A binder at this site must satisfy two kinds of chemistry with one surface. The target, an HTH hxlR-type domain-containing protein from Actinomycetes, presents helices bearing both positive and negative charges beside a largely nonpolar stretch of strand and proline-rich loop.

Target sequence: MFPNSYPEDVTETQPPLQACSHTETVFGLLGKRWTGLLIDLLLQRPARFNELHAALPTLSKRVLSERLTELQGIGLVERDVDSGPPITATYRLTARGRGLGPAMDALRIWAGAPTDAEGRPIPPHAHTDQPTDPLGSRDEKLDTEQIDA

Starting minibinder sequence: NEEEELQEKFYYFLQRMSEFEDEEIKNGNKIGKELFEKDKELYREVFKALGKDDLFKELEEAVKESGEDAFDKYYDILWTIVDAYEDRAEEKQQ

Predicted structure:
Amino acid sequence: MFPNSYPEDVTETQPPLQACSHTETVFGLLGKRWTGLLIDLLLQRPARFNELHAALPTLSKRVLSERLTELQGIGLVERDVDSGPPITATYRLTARGRGLGPAMDALRIWAGAPTDAEGRPIPPHAHTDQPTDPLGSRDEKLDTEQIDA
Amino acid sequence: NEEEELQEKFYYFLQRMSEFEDEEIKNGNKIGKELFEKDKELYREVFKALGKDDLFKELEEAVKESGEDAFDKYYDILWTIVDAYEDRAEEKQQ
């Protein structure tokens, strides 16, 4: 009835718990406030500083600047200045930074993000959380009758 | 011409701003005053070309101050100049 897993457990040998150094590295990076959100924003597309700030308006411009500078220093983000005209400064993920894409996708799926037909998470700008039907038939529930009140 | 001069100066403004941010990180957010004084006239010219002379005076005062509020004000002013440049560029496109 069941696979081989039950018979193999008779010896009951359990290895000691061990902290993984790669896990420590990842969360030393992503555990800083705002860092994961900035990476996730830049996974959507390259962006100018003020576009990033508009997406995270409670993050001060000083802290945003510090996080971007730190991400550049560790090789995950680069700042590209196009000589124009007009001059534009755009932040983008490096190839190493884009390598976090599949991991961020898995985290968003775990958190309940919608997926396409192949099971890949839909980017936030393409989400249809807002009413998308032509008649707006769901507005009444979203606006007025707060279920929990 | 004046437009080409602004484009060139703004390009260098962005580069110096990046150097200031890097130095501040390395020195534990201690000091950017020496870098500011080195590049002060470039900053002044960019602020003037964007019609922001009053903001430049505020920047000079923020550089003299200490503490987190002064650093927040300094960064707010610098990125406000970037906004002003971008707004100006959009207006010139129509």

The 94-residue binder engages the site through helices 1 and 4. On helix 1, Gln7, Phe10 and Tyr11 meet target Pro85, Ile87 and Val81, while Glu21 and Ile25 face target Ser65, Glu66 and Thr69. Helix 4 forms salt bridges with target Arg48 and Arg62 and brings its aromatic Tyr75, Trp79 and Tyr85 to the interface.

Every structure, and every gain, loss or lack of change in binding, is computed rather than measured. Each mutant is compared with its parent, the best design up to that point.

## Mutant 1: Leu14→Lys and Glu21→Ala

With Leu14→Lys and Glu21→Ala, predicted binding is greatly reduced. In the parent, Leu14 lies loosely against target Arg79, Val81, Ile87 and Ala89, and Glu21 hydrogen-bonds to target Ser65. The mutant cannot be placed reliably on the target. A positive charge near the arginine, the removal of a hydrogen-bonding group, or both may be responsible.

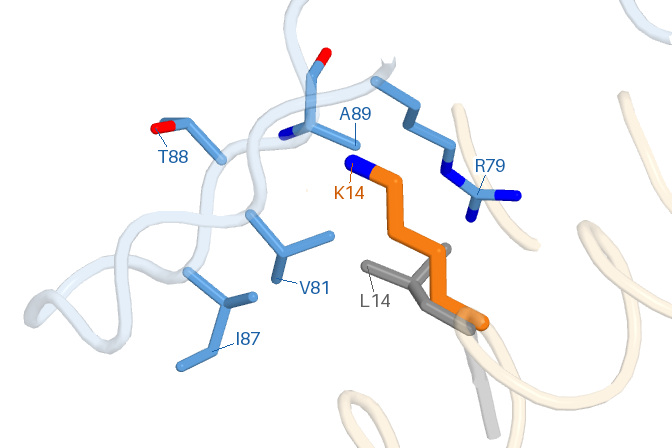
Leu14→Lys laid onto the parent's pose, with the old side chain gray, the new one orange, and target residues including Arg79, Val81 and Ile87 blue. Here and below, any dashes link polar atoms that lie close in one sampled model; the text follows the consensus of the predictions, so the two can differ.

## Mutant 2: Gln7→Pro

Gln7→Pro makes a far poorer predicted binder. The glutamine rests against target Pro85, whereas the mutant has no well-defined binding geometry. Proline lacks a backbone amide hydrogen, so it may disturb helix 1 as well as removing that contact.

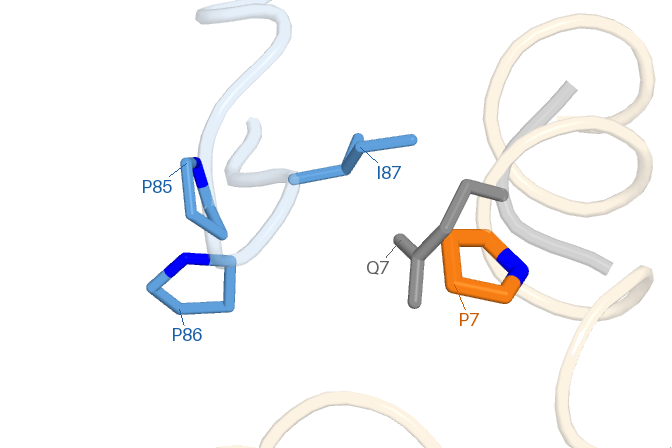
Gln7→Pro beside target Pro85, Pro86 and Ile87.

## Mutant 3: Leu14→Tyr and Trp79→Tyr

Combining Leu14→Tyr with Trp79→Tyr leaves predicted binding essentially unchanged, and the parent stays. Tyr14 sits more snugly against target Arg79 and Ala89, and Tyr79 keeps the tryptophan's contacts with target Phe49 and Lys61, but binder Tyr11 loses its packing against target Val81. Both swaps may be tolerated, or their effects may cancel.

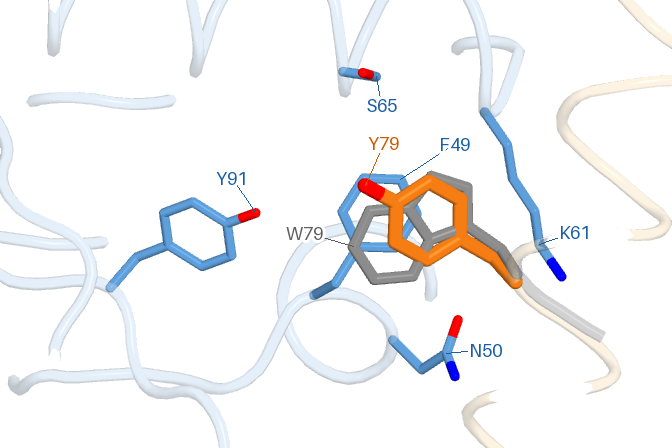
Trp79→Tyr with target residues including Phe49, Asn50 and Lys61.

## Mutant 4: Tyr11→Asn and Leu14→Pro

Tyr11→Asn and Leu14→Pro together send computed binding sharply down. No dependable model of the complex emerges. Asparagine replaces the ring that covers target Val81, and proline probably distorts helix 1, but the two effects cannot be separated.

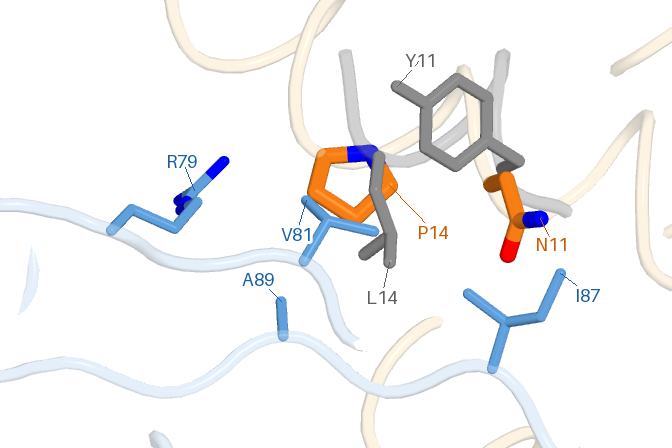
Tyr11→Asn and Leu14→Pro opposite target Arg79, Val81, Ile87 and Ala89.

## Mutant 5: Tyr75→Phe

The Tyr75→Phe mutant is predicted to bind about as well as the parent, which is retained. Either ring lies against target Arg62 and Ser65, suggesting that the hydroxyl contributes little.

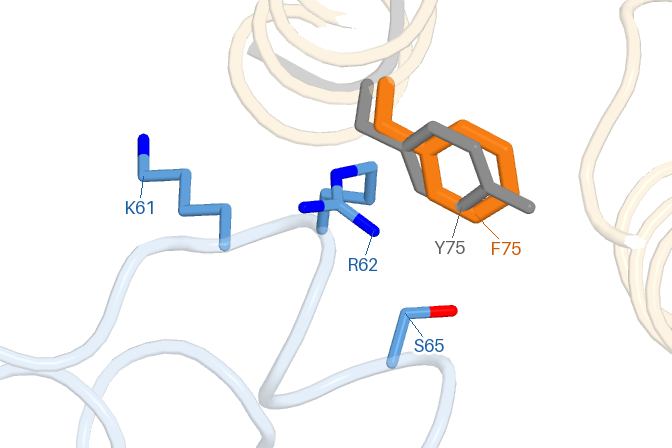
Tyr75→Phe next to target Lys61, Arg62 and Ser65.

## Mutant 6: Glu21→Gln

Glu21→Gln has no appreciable effect on computed binding and is not adopted. The amide preserves the hydrogen bond to target Ser65, so in this parent the position appears not to need a negative charge.

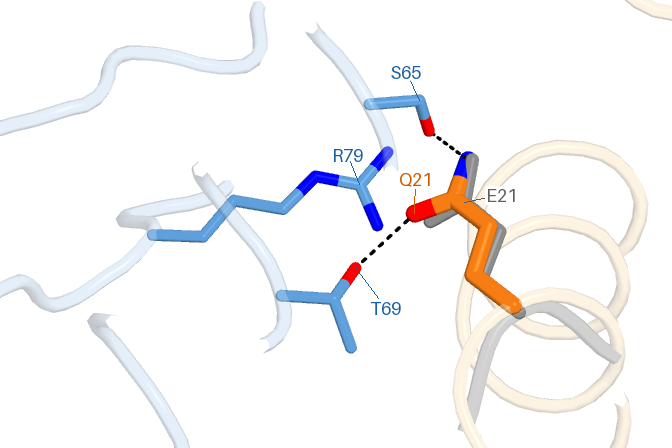
Glu21→Gln with target Ser65, Thr69 and Arg79.

## Mutant 7: Ser18→Gly and Asp72→Val

Ser18→Gly with Asp72→Val is expected to reduce affinity greatly. In the parent, Ser18 only grazes target Arg79, while Asp72 forms a salt bridge with target Arg62. The mutant's position on the target is uncertain. Valine cannot pair with a charge and glycine tends to loosen helices, so either swap could contribute.

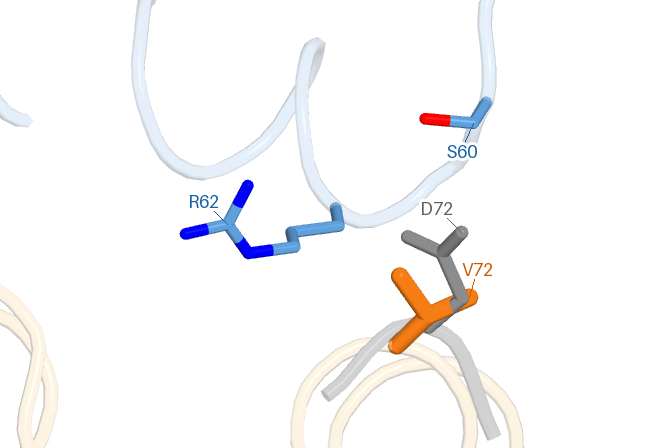
Asp72→Val near target Ser60 and Arg62.

## Mutant 8: Tyr75→Thr and Thr80→Ile

The mutant carrying Tyr75→Thr and Thr80→Ile is predicted to bind more weakly. Thr75 still meets target Arg62 but no longer reaches target Ser65, and binder Glu68 loses its salt bridge to that arginine. Ile80, like the threonine before it, only brushes target Lys61. The missing ring is the likelier cause, although it is not tested alone.

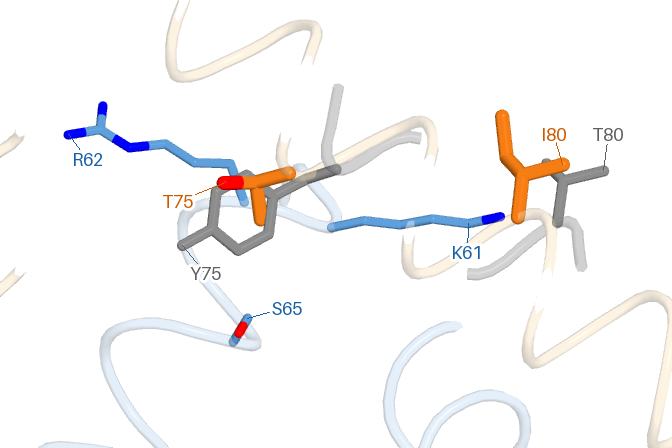
Tyr75→Thr and Thr80→Ile alongside target Lys61, Arg62 and Ser65.

## Mutant 9: Asp22→Lys

Asp22→Lys improves predicted binding, and this mutant becomes the parent. Both side chains make only marginal contact with target Thr69, but neighbouring binder Glu21 gains a hydrogen bond to that threonine. The benefit may be indirect, perhaps through relief of charge crowding in an acidic stretch of helix 1.

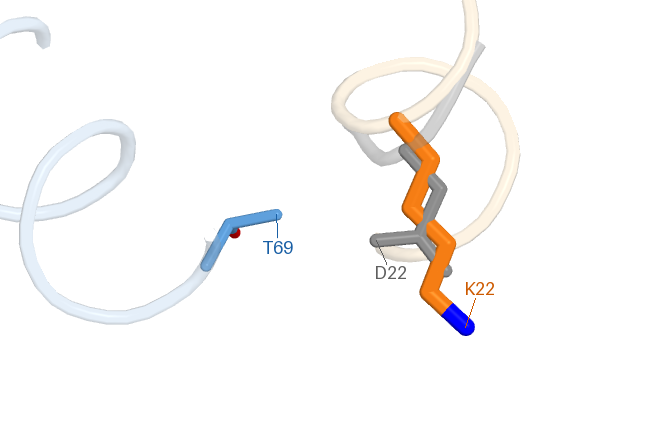
Asp22→Lys beside target Thr69.

## Mutant 10: Tyr11→Ala

With Tyr11→Ala, computed binding goes down. The tyrosine spans target Val81 and Ile87, whereas alanine reaches only the isoleucine. The backbone hydrogen bond between binder Leu14 and target Arg79 also disappears. A large side chain seems necessary to cover this nonpolar patch.

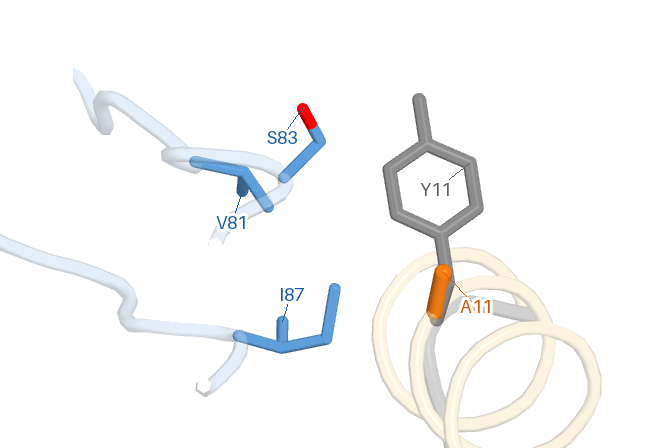
Tyr11→Ala facing target Val81, Ser83 and Ile87.

## Mutant 11: Leu14→Glu

Leu14→Glu greatly reduces predicted binding. Glutamate forms a salt bridge with target Arg79 in place of the parent's backbone hydrogen bond. The ion pair probably fails to repay the cost of stripping water from a carboxylate beside nonpolar target Val81, Ile87 and Ala89.

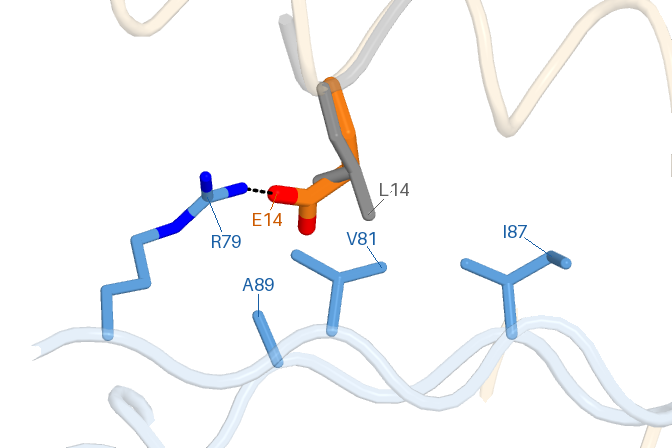
Leu14→Glu among target Arg79, Val81, Ile87 and Ala89.

## Mutant 12: Leu14→Ile and Gln15→Arg

Leu14→Ile plus Gln15→Arg yields a poorer predicted binder. Ile14 keeps the backbone hydrogen bond and adds packing against target Arg79 and Ala89, while binder position 15 has no persistent partner on the target before or after. These contacts do not explain the decline.

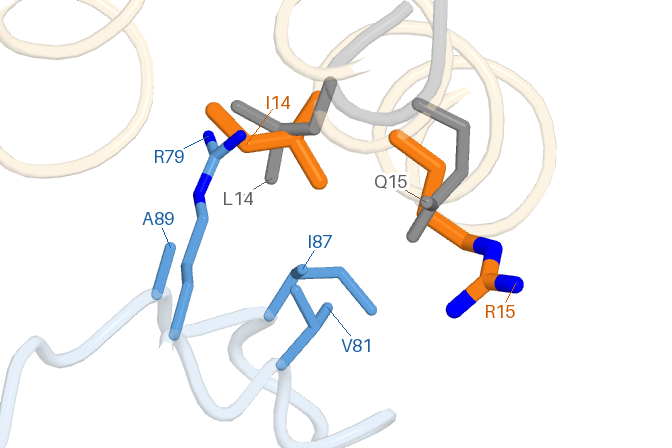
Leu14→Ile and Gln15→Arg with target Arg79, Val81, Ile87 and Ala89.

## Mutant 13: Phe71→Leu and Ala89→Gln

Phe71→Leu and Ala89→Gln in the binder are together expected to enhance affinity, and both join Lys22 in the new parent. Leu71 lies against target Arg62 and Gln89 against target Pro86, just as their predecessors do. The unchanged partners reveal neither the reason for the gain nor which swap supplies it.

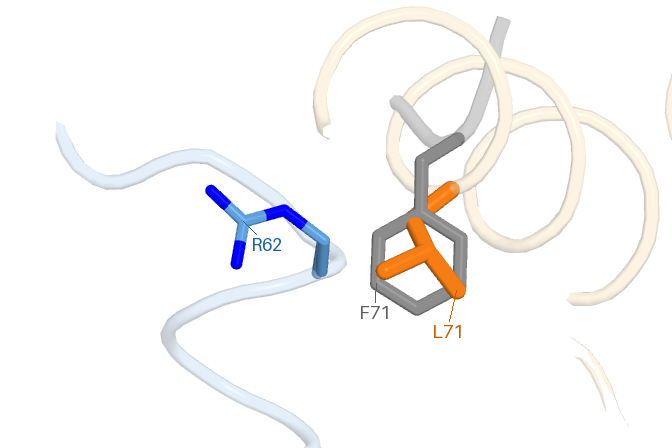
Phe71→Leu next to target Arg62.

## Mutant 14: Ile25→Arg

The Ile25→Arg mutant is predicted to bind more weakly. Isoleucine rests on target Glu66 and Thr69. Arginine keeps the threonine contact and forms a salt bridge with target Glu70, but leaves target Glu66, which also loses its hydrogen bond from binder Asn29. These losses appear to outweigh both the new ion pair and the end of a close approach between the negative charges of binder Glu24 and target Glu66.

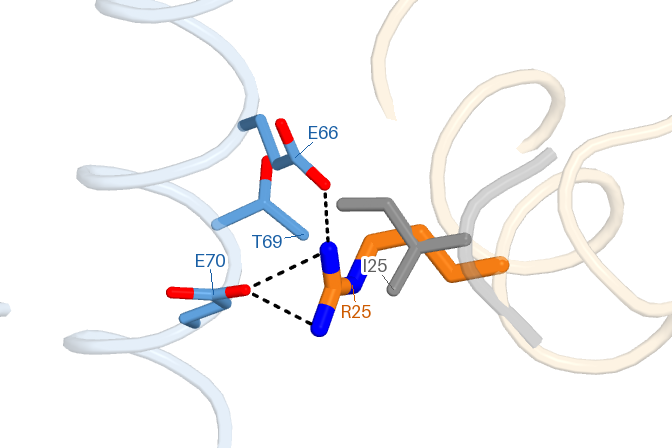
Ile25→Arg opposite target Glu66, Thr69 and Glu70.

## Mutant 15: Tyr11→Glu and Asp72→Asn

When Tyr11→Glu accompanies Asp72→Asn, computed binding falls steeply. Tyrosine covers target Val81, Ser83 and Ile87, but glutamate only skims the valine. Asn72 holds target Arg62 by a hydrogen bond instead of a salt bridge. Elsewhere, binder Gln7 shifts from target Pro85 to Ile87, binder Gln93 meets target Pro86, and binder Tyr75 leaves target Ser65. Weakening an anchor on each helix may explain the size of the drop.

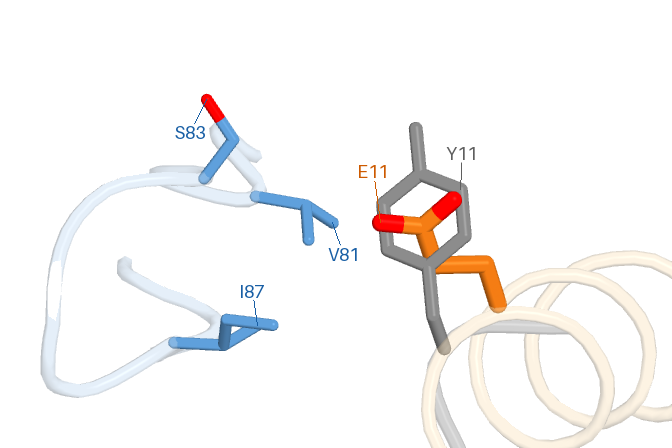
Tyr11→Glu near target Val81, Ser83 and Ile87.

## Mutant 16: Leu14→Val

Leu14→Val is expected to reduce affinity. The backbone hydrogen bond to target Arg79 is lost, leaving only glancing contact with that residue and target Val81. Valine, like the isoleucine in mutant 12, branches at the β-carbon and suits a helix less well than leucine, which could contribute to both results.

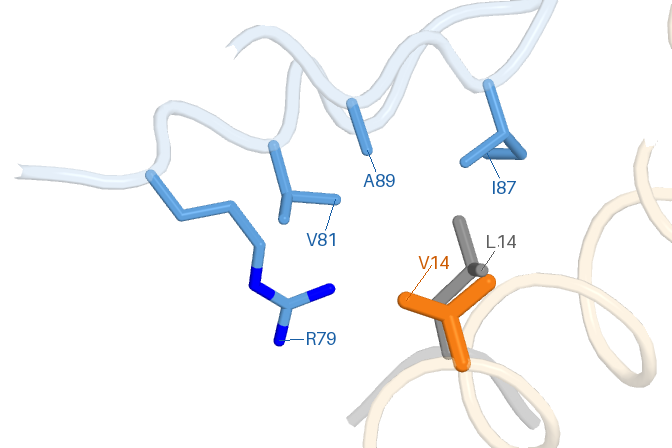
Leu14→Val with target Arg79, Val81, Ile87 and Ala89.

## Mutant 17: Met17→Leu and Thr80→Asp

With Met17→Leu and Thr80→Asp, the design is predicted to bind more tightly, and both swaps pass into the parent. Asp80 turns a slight contact with target Lys61 into a salt bridge. Neither residue at binder position 17 consistently meets the target, though nearby binder Glu21 trades its hydrogen bond to target Thr69 for a salt bridge with target Arg79. Better charge pairing is a plausible cause, but neither swap can be credited alone.

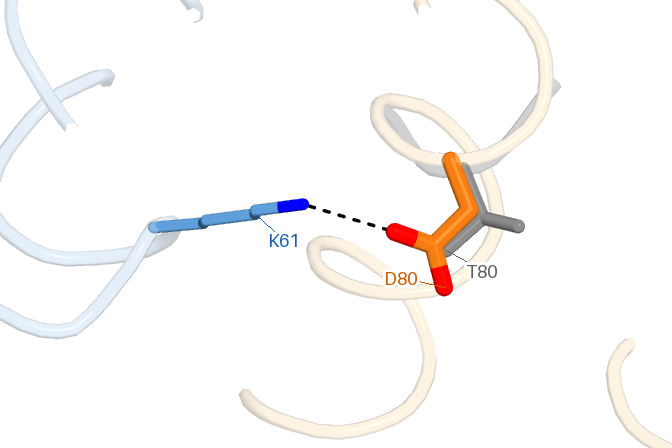
Thr80→Asp beside target Lys61.

## Mutant 18: Tyr11→Val and Glu24→Ile

Tyr11→Val with Glu24→Ile reduces predicted binding. Val11 retains target Ile87 but loses target Val81 and Ser83. Ile24 removes both the likely repulsion from target Glu66 and the packing against it. Binder Gln7 and Gln89 now also contact target Ile87, with Gln89 replacing binder Tyr85 as the hydrogen-bond partner of its backbone. The result echoes Tyr11→Ala, although the second swap may play a part.

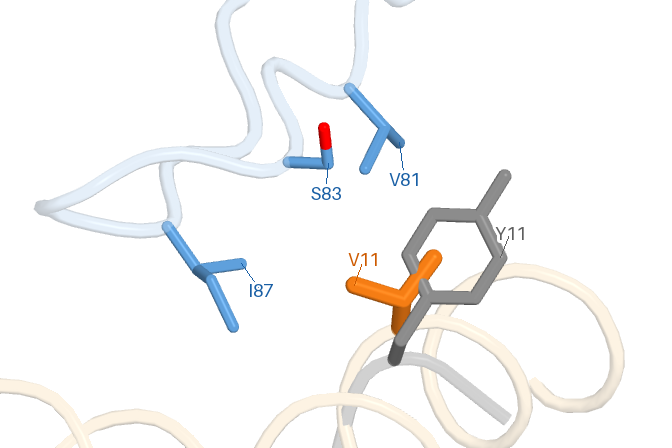
Tyr11→Val facing target Val81, Ser83 and Ile87.

## The final design

The best design is mutant 17, which carries Met17→Leu, Asp22→Lys, Phe71→Leu, Thr80→Asp and Ala89→Gln. It is a far better predicted binder than the starting design, and its interface is modelled with confidence.

Final sequence: NEEEELQEKFYYFLQRLSEFEKEEIKNGNKIGKELFEKDKELYREVFKALGKDDLFKELEEAVKESGEDALDKYYDILWDIVDAYEDRQEEKQQ

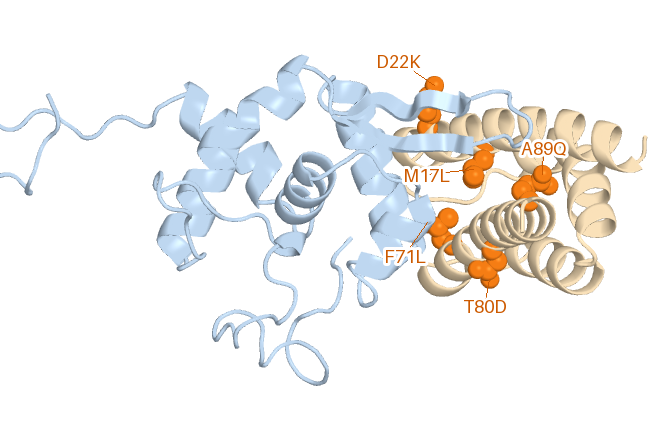
The whole final complex, with the target pale blue, the binder pale orange, and side chains that differ from the start as orange spheres.

## What the target wants from a binder

On binder helix 1, the predictions favor a large aromatic residue at position 11, where tyrosine covers target Val81, Ser83 and Ile87. Position 14 appears to suit an uncharged side chain without β-branching, such as leucine or possibly tyrosine. The models also favor a hydrogen-bonding partner for target Ser65 at position 21, lysine over aspartate at 22, and isoleucine over arginine at 25.

On helix 4, the favored designs set acidic residues against the target's basic ones: binder Asp72, Asp80 and Glu86 pair with target Arg62, Lys61 and Arg48, respectively. Rings at binder positions 75 and 79 add packing against target Arg62, Ser65, Phe49 and Lys61, and phenylalanine serves as well as tyrosine at 75. Support for binder Leu71 with Gln89, and for Leu17 with Asp80, applies only to the pairs.

The predictions disfavor proline within helix 1, a smaller side chain at position 11 and charge at 14. On the less direct evidence of paired swaps, they also disfavor losing the acid at 72 or the ring at 75. A new salt bridge is not enough in itself: the models favor the design that adds one at a lightly engaged polar position, and disfavor those that give up a nonpolar interface residue to make it.